# Recognition of a PAAR motif-containing protein by a minibinder

A lysine near the C-terminus, its charge ringed by binder carboxylates, marked this site on a PAAR motif-containing protein from Actinomycetes.

Target sequence: MVNVLTMDGTVTCGHVPPGTLRPTSAAKLAVRGFPVLVESSIAVIGPGCTAKQAGDAPCVKTGPIVAGRAVKLRAGGMPVILASLAGPTMGISGGVPGKLTVTAAQLKLVAS

Starting minibinder, 82 residues: QDQMRLVNKSGRRYRLFINLDDGTVEVVDDDDPDEPVTFELGNAAEQLLMLNGNITEIEIKASDPAKRKALKKLKKEIKKLQ

The two are predicted to dock like this:
């Protein structure tokens, strides 16, 4: 069982400084009024990440996710996204590729 | 307020409120009332049982006929799935 991601959760690219996910969700499943996230919710990384050296590019979007889709919980027919979310973000900072990094998730609703 | 009152197998108490216009149900845990969870009405029985465990007591306290009918249907579905 892993915590469900909602609109008030925090996901970054993992760089310093980080780009932070700007989620969108119209899901009716919600915790404390914050809708759960589905895969379409998590496409956009907001500003914050920076190129530090030649060959860098700041993270601006999520790449293909590799883990964190719930098996047993759906919203609008789509798997909800869990705090086990994993995958790249599309950017390089300090020569390091970005990756989805969950730093806060609500604690009431869990799923697998 | 029109509601369904639930007790799970562990004795935990919940109040459920239906919103027919939105097609949702809101569930309030009496021990954690600041953290309500909203479910889609069509999936609410499965989502309730997955997240709250088996329900041992169900009481409908509703006077609105449409809400009462929908809550009776939900009660039936909860009992069927467990």
């Amino acid at each position: 069982m892993v915590n469900v991601l909602t609109m008030d959760g925090t996901v970054t690219c993992g760089h310093v400084p980080p780009g932070t996910l700007r989620p969108t969700s119209a899901a009716k499943l919600a915790v404390r009024g914050f809708p759960v996230l589905v895969e379409s919710s998590i496409a956009v990384i907001g500003p914050g990440c920076t190129a530090k050296q030649a060959g860098d590019a700041p993270c601006v979007k999520t790449g293909p996710i590799v883990a964190g889709r719930a098996v047993k919980l759906r919203a609008g027919g789509m798997p909800v996204i869990l705090a086990s979310l994993a995958g790249p973000t599309m950017g390089i900072s300090g020569g390091v590729p970005g990756k989805l990094t969950v730093t806060a998730a609500q604690l009431k609703l869990v799923a697998s | 307020q029109d509601q369904m009152r639930l007790v799970n197998k562990s004795g935990r108490r919940y109040r459920l409120f239906i919103n027919l216009d939105d097609g949702t149900v809101e569930v309030v845990d009496d021990d954690d009332p600041d953290e309500p969870v909203t479910f889609e009405l069509g999936n609410a029985a499965e989502q309730l049982l997955m997240l709250n465990g088996n329900i041992t007591e169900i009481e409908i306290k509703a006077s609105d006929p449409a809400k009462r009918k929908a809550l009776k249907k939900l009660k039936k579905e909860i009992k069927k799935l467990q």

That lysine, Lys108, formed salt bridges with binder Asp29 and Asp32. Binder Pro36 and Thr38 made backbone hydrogen bonds with the target loop running from Lys28 to Arg32, while the binder's first helix rested on target Leu73 and Leu109.

Each design was made from, and compared with, the best so far, called the template. All structures and effects on binding were computed, not measured.

## L51Q

With L51Q, predicted affinity decreased. Leu51, in the binder's first helix, had rested against target Leu109, and the variant could not be placed reliably. On this template, the polar amide may not have compensated for a nonpolar contact.

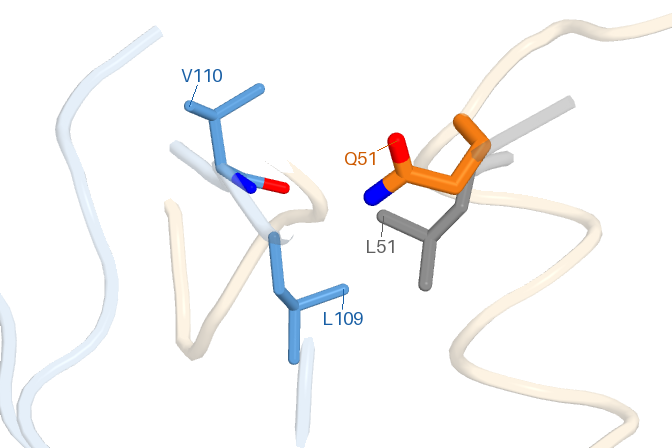
L51Q overlaid on the template's pose near target Leu109 and Val110, with the old side chain gray, the new one orange and target residues blue. The close-ups each come from a single predicted structure, whose polar contacts are dashed; only those that persist from model to model count as bonds in the text.

## T24W

T24W made the binder far less likely to bind, by the model. Thr24 in its third strand had lain against target Lys28. No dependable complex emerged, possibly because an indole was too bulky for that space.

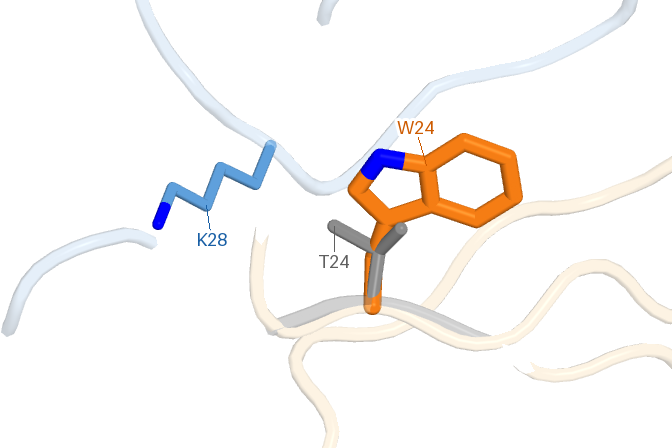
T24W overlaid on the template's pose beside target Lys28.

## V37L

V37L left predicted affinity about the same and was not kept. In the binder's fourth strand, leucine retained valine's contact with target Lys108 and also reached Val31. However, binder Met50 and Leu51 lost their contacts with target Leu73 and Leu109, perhaps offsetting the gain.

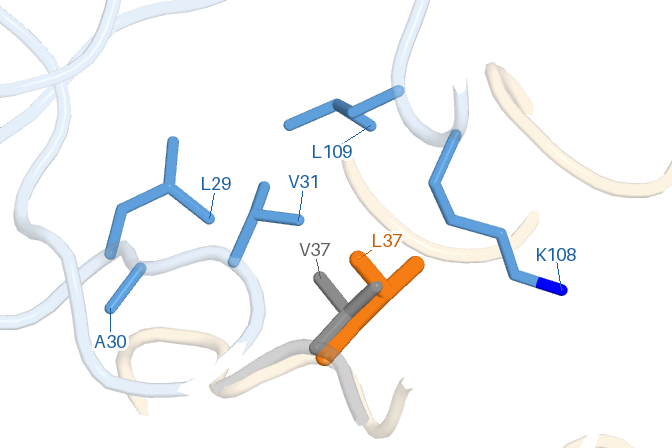
V37L among target Leu29, Ala30, Val31, Lys108 and Leu109.

## D29I+D32T

Predicted affinity fell sharply with D29I+D32T. Binder Asp29, in the third strand, and Asp32, in the following loop, had both paired with target Lys108. Removing their charges probably explained the lack of a convincing binding mode, though neither mutation's share could be separated.

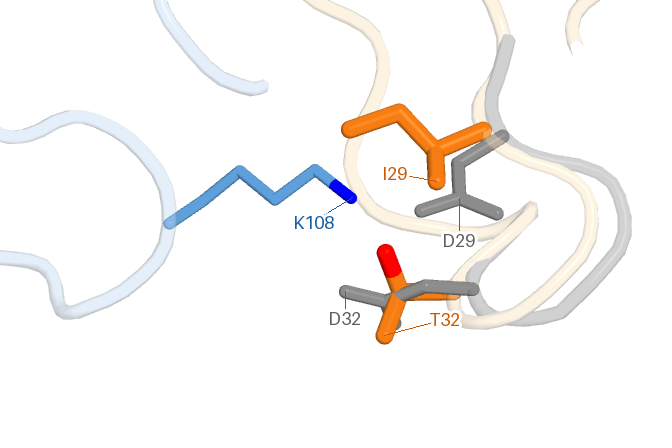
D29I+D32T overlaid on the template's pose beside target Lys108.

## R12E+D32E

The R12E+D32E design was less likely to bind, by the model. It reversed a positive charge in the binder's second strand, close to target Lys108, and lengthened that lysine's partner, Asp32. Although the charges looked complementary, the variant's placement was uncertain, leaving the cause unresolved.

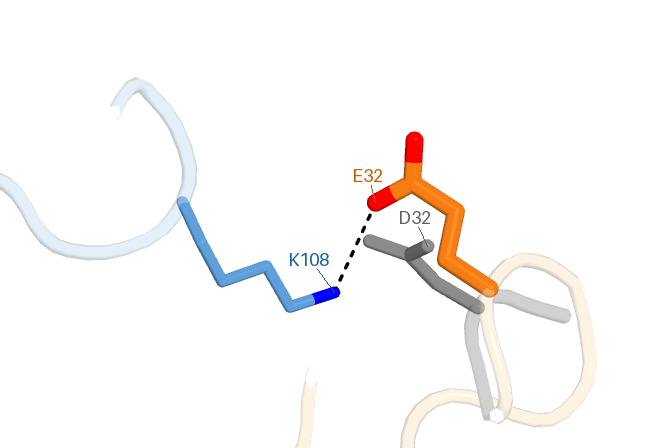
D32E beside target Lys108.

## E40K

E40K greatly decreased predicted affinity. Glu40, in the binder's fourth strand, had touched target Ala75 and hydrogen-bonded to the Gly76 backbone. Lysine's ammonium group cannot accept a hydrogen bond and may have been repelled by nearby target Lys28; no reliable pose was found.

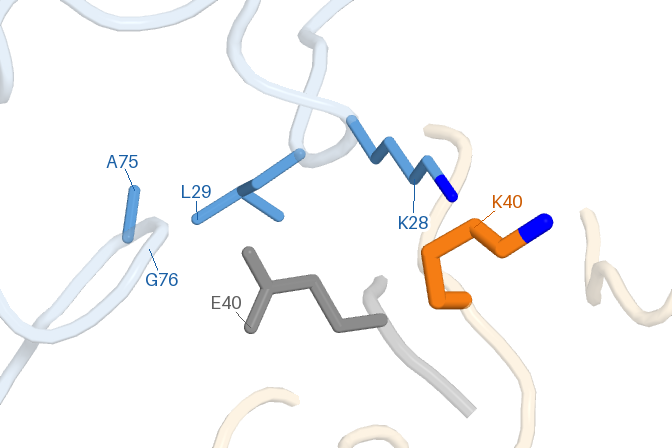
E40K near target Lys28, Leu29, Ala75 and Gly76.

## G23E

G23E greatly increased predicted affinity, and this design became the template. Gly23, in the binder's third strand, had made no consistent target contact, and glutamate only grazed target Lys28. Charge attraction or a stiffer strand might have helped, but so slight a contact did not explain the gain.

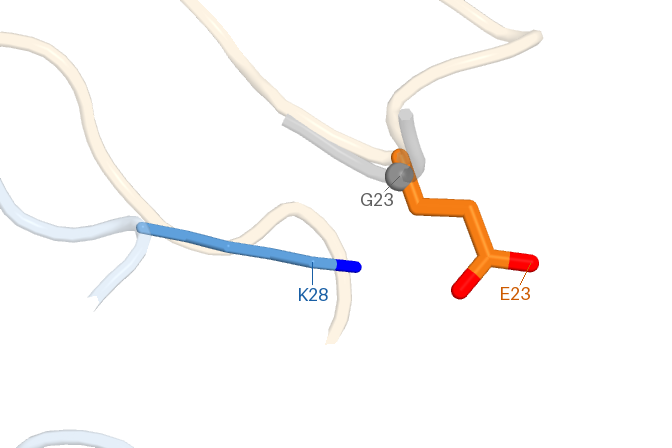
G23E beside target Lys28.

## T24Y+P36I

By the model, T24Y+P36I made binding far less likely. Binder Thr24 had contacted target Lys28, and the loop residue Pro36 had met target Arg32 through packing and a backbone hydrogen bond. The new complex was poorly defined. As with tryptophan, a ring at position 24 may have caused crowding, although losing proline could also have mattered.

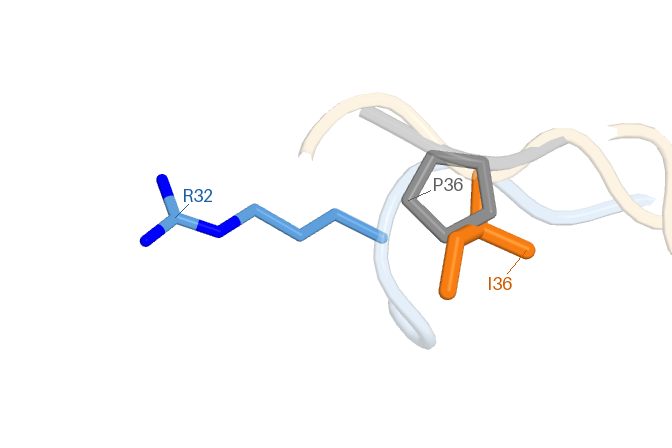
P36I overlaid on the template's pose beside target Arg32.

## F39Y+L48I

F39Y+L48I raised predicted affinity, and both mutations were carried forward. In the binder's fourth strand, Tyr39 lay on target Leu29 as phenylalanine had, while neighboring Glu40 gained contact with target Lys28. Helix position 48 made no lasting target contact before or after. A subtle repacking was plausible, but neither mutation could be credited alone.

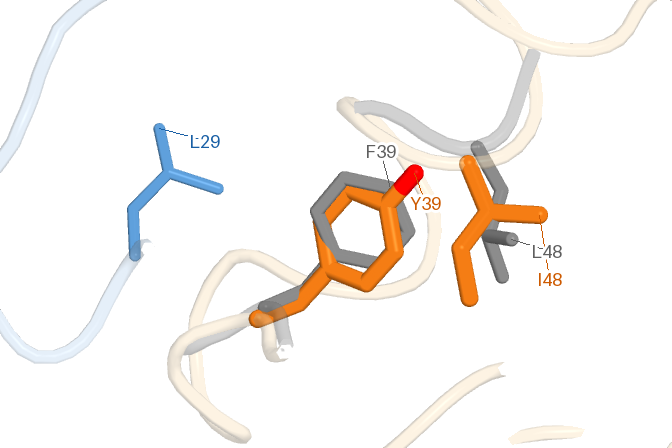
F39Y+L48I with target Leu29.

## T38I

After T38I, predicted affinity dropped steeply. Thr38, in the binder's fourth strand, had paired backbone to backbone with target Ala30, and the variant lacked a trustworthy pose. That bond requires no particular side chain, so threonine's hydroxyl or smaller size may have supported it indirectly.

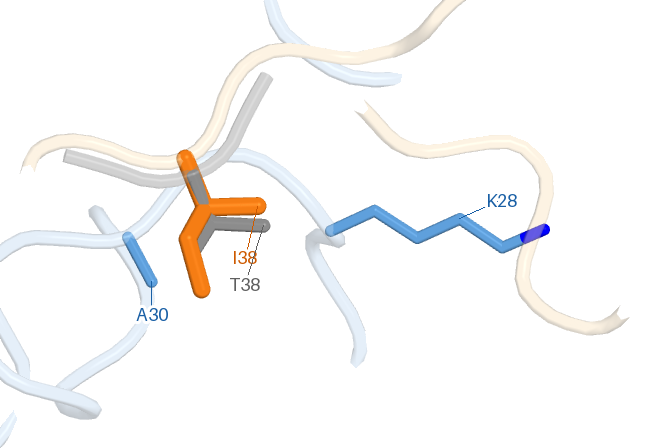
T38I near target Lys28 and Ala30.

## D32N

The D32N design was much less likely to bind, by the model. The binder loop's salt bridge to target Lys108 dwindled to a glancing touch. Binder Glu35 also traded its salt bridge with target Arg32 for simple packing, while Val37 gained contact with target Lys108. Because asparagine is close to aspartate in size, the missing charge was the likely cause.

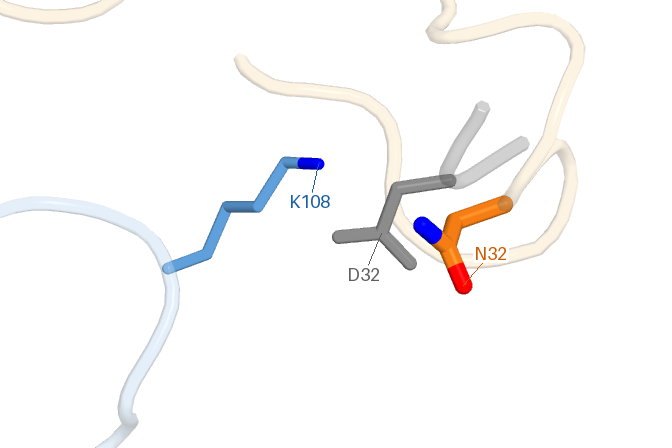
D32N beside target Lys108.

## T38V+Q47A

T38V+Q47A brought a large decrease in predicted affinity. Valine kept the shape of binder Thr38, opposite target Ala30, but lacked its hydroxyl. Alanine removed a helix side chain that had touched target Leu73 and hydrogen-bonded to the Arg74 backbone. With no credible complex to inspect, either loss could have been responsible.

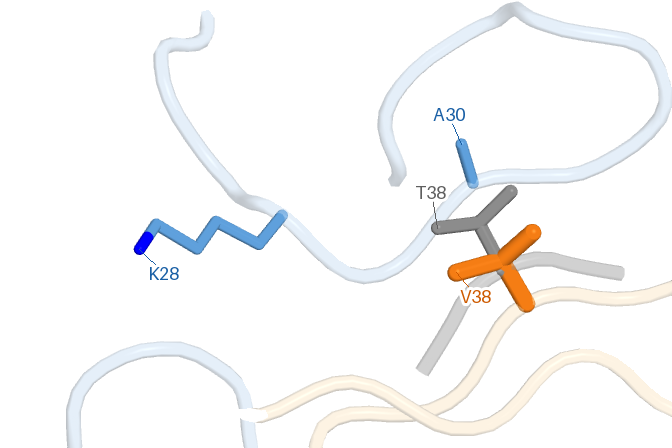
T38V near target Lys28 and Ala30.

## L51Q

On the current template, L51Q made the binder far more likely to bind, by the model, and was kept. Glutamine preserved the contact with target Leu109 and added a hydrogen bond to the Val110 backbone, which apparently outweighed the loss of binder Gln47's bond to the target Arg74 backbone. The same mutation had lowered predicted affinity before G23E and F39Y+L48I were present; perhaps they settled the binder where the amide could find a partner.

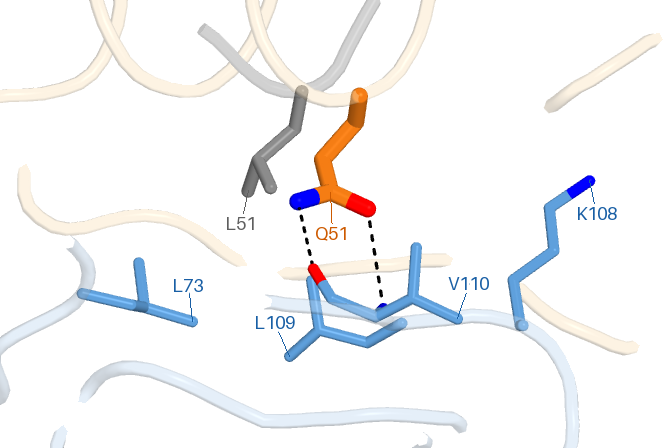
L51Q among target Leu73, Lys108, Leu109 and Val110.

## P36V+M50Y

Predicted affinity hardly moved with P36V+M50Y, and the template stood. Binder Val36 kept the backbone bond to target Arg32 but lost proline's packing. In the helix, Met50 had by now been touching target Lys72; tyrosine also reached target Met1 and Ala111 and hydrogen-bonded to Ser112. Binder Asp29 gained packing against target Lys108. These additions may merely have balanced the loss of proline.

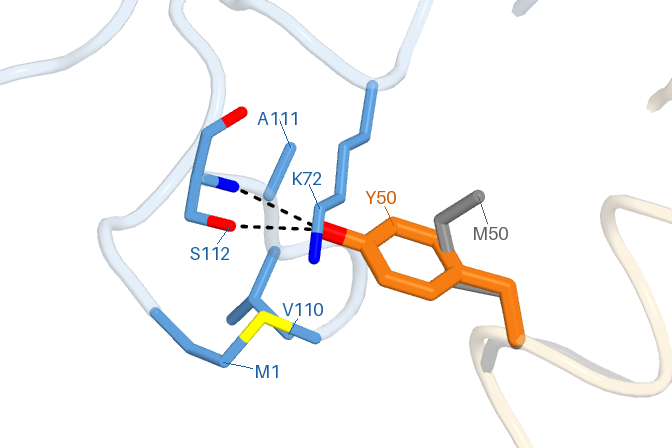
M50Y among target Met1, Lys72, Val110, Ala111 and Ser112.

## D22S

The D22S design was about as likely to bind as the template, by the model, and was not adopted. This binder loop position hydrogen-bonded to target Lys28 through its backbone both before and after, which probably made the carboxylate dispensable.

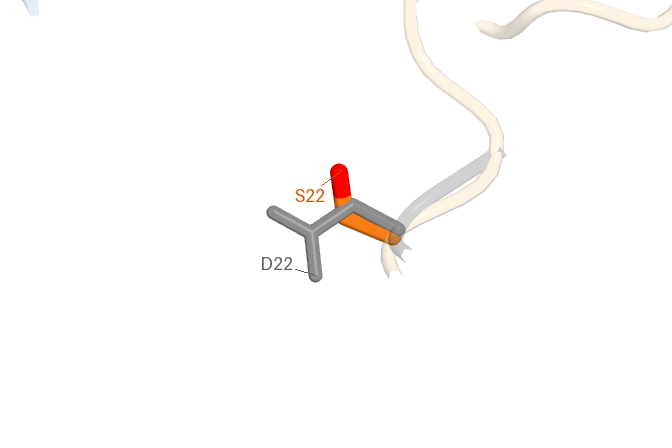
D22S, with no target residue close enough to be drawn.

## V37I

V37I made no appreciable difference to predicted affinity, so valine stayed. Binder Val37 had only brushed target Ala30, Val31, Lys108 and Leu109, whereas isoleucine sat more firmly on the last two. As with leucine, extra aliphatic bulk seemed tolerated but unrewarded.

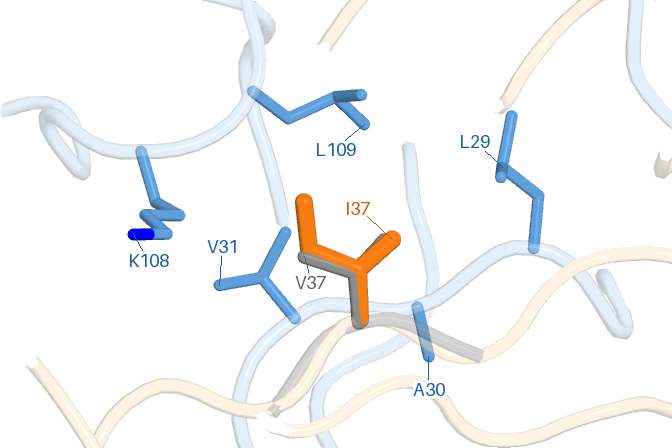
V37I among target Leu29, Ala30, Val31, Lys108 and Leu109.

## G23E+F39Y+L48I+L51Q

The best design combined G23E+F39Y+L48I+L51Q. Its predicted affinity was far above that of the start, and its interface was modelled with confidence.

Final sequence: QDQMRLVNKSGRRYRLFINLDDETVEVVDDDDPDEPVTYELGNAAEQILMQNGNITEIEIKASDPAKRKALKKLKKEIKKLQ

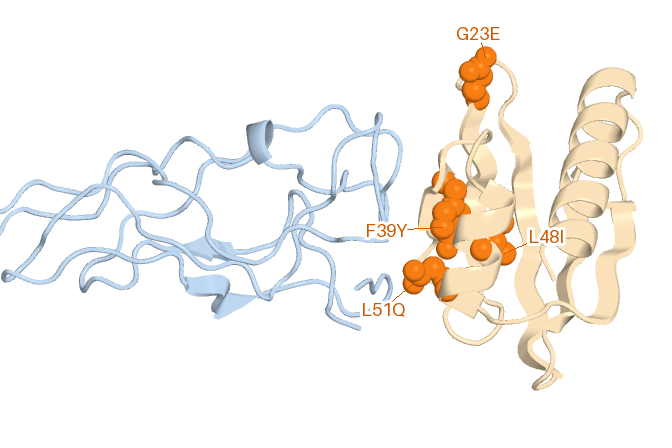
The final complex, with the target pale blue, the binder pale orange and side chains differing from the start as orange spheres.

## What the target asked of a binder

The predictions favored acidic side chains facing the target's basic ones: binder Asp29 and Asp32 at Lys108, Glu35 at Arg32, and Glu23 near Lys28. Single mutations supported this at positions 23 and 32. Along the binder's fourth strand, they favored threonine at 38 opposite target Ala30, an aromatic ring at 39 on Leu29 (tyrosine, tested only with Ile48), and glutamate at 40 for the Gly76 backbone. In the helix, the preferred design placed Gln47 on target Leu73 and Gln51 against Leu109 and the Val110 backbone, though Gln51 helped only on the later template.

The predictions disfavored neutralizing binder Asp32, lysine at 40, large rings at 24 and aliphatic replacements for Thr38. Serine at 22, larger aliphatic residues at 37 and the P36V+M50Y pair were tolerated, but added contact alone did not ensure higher predicted affinity.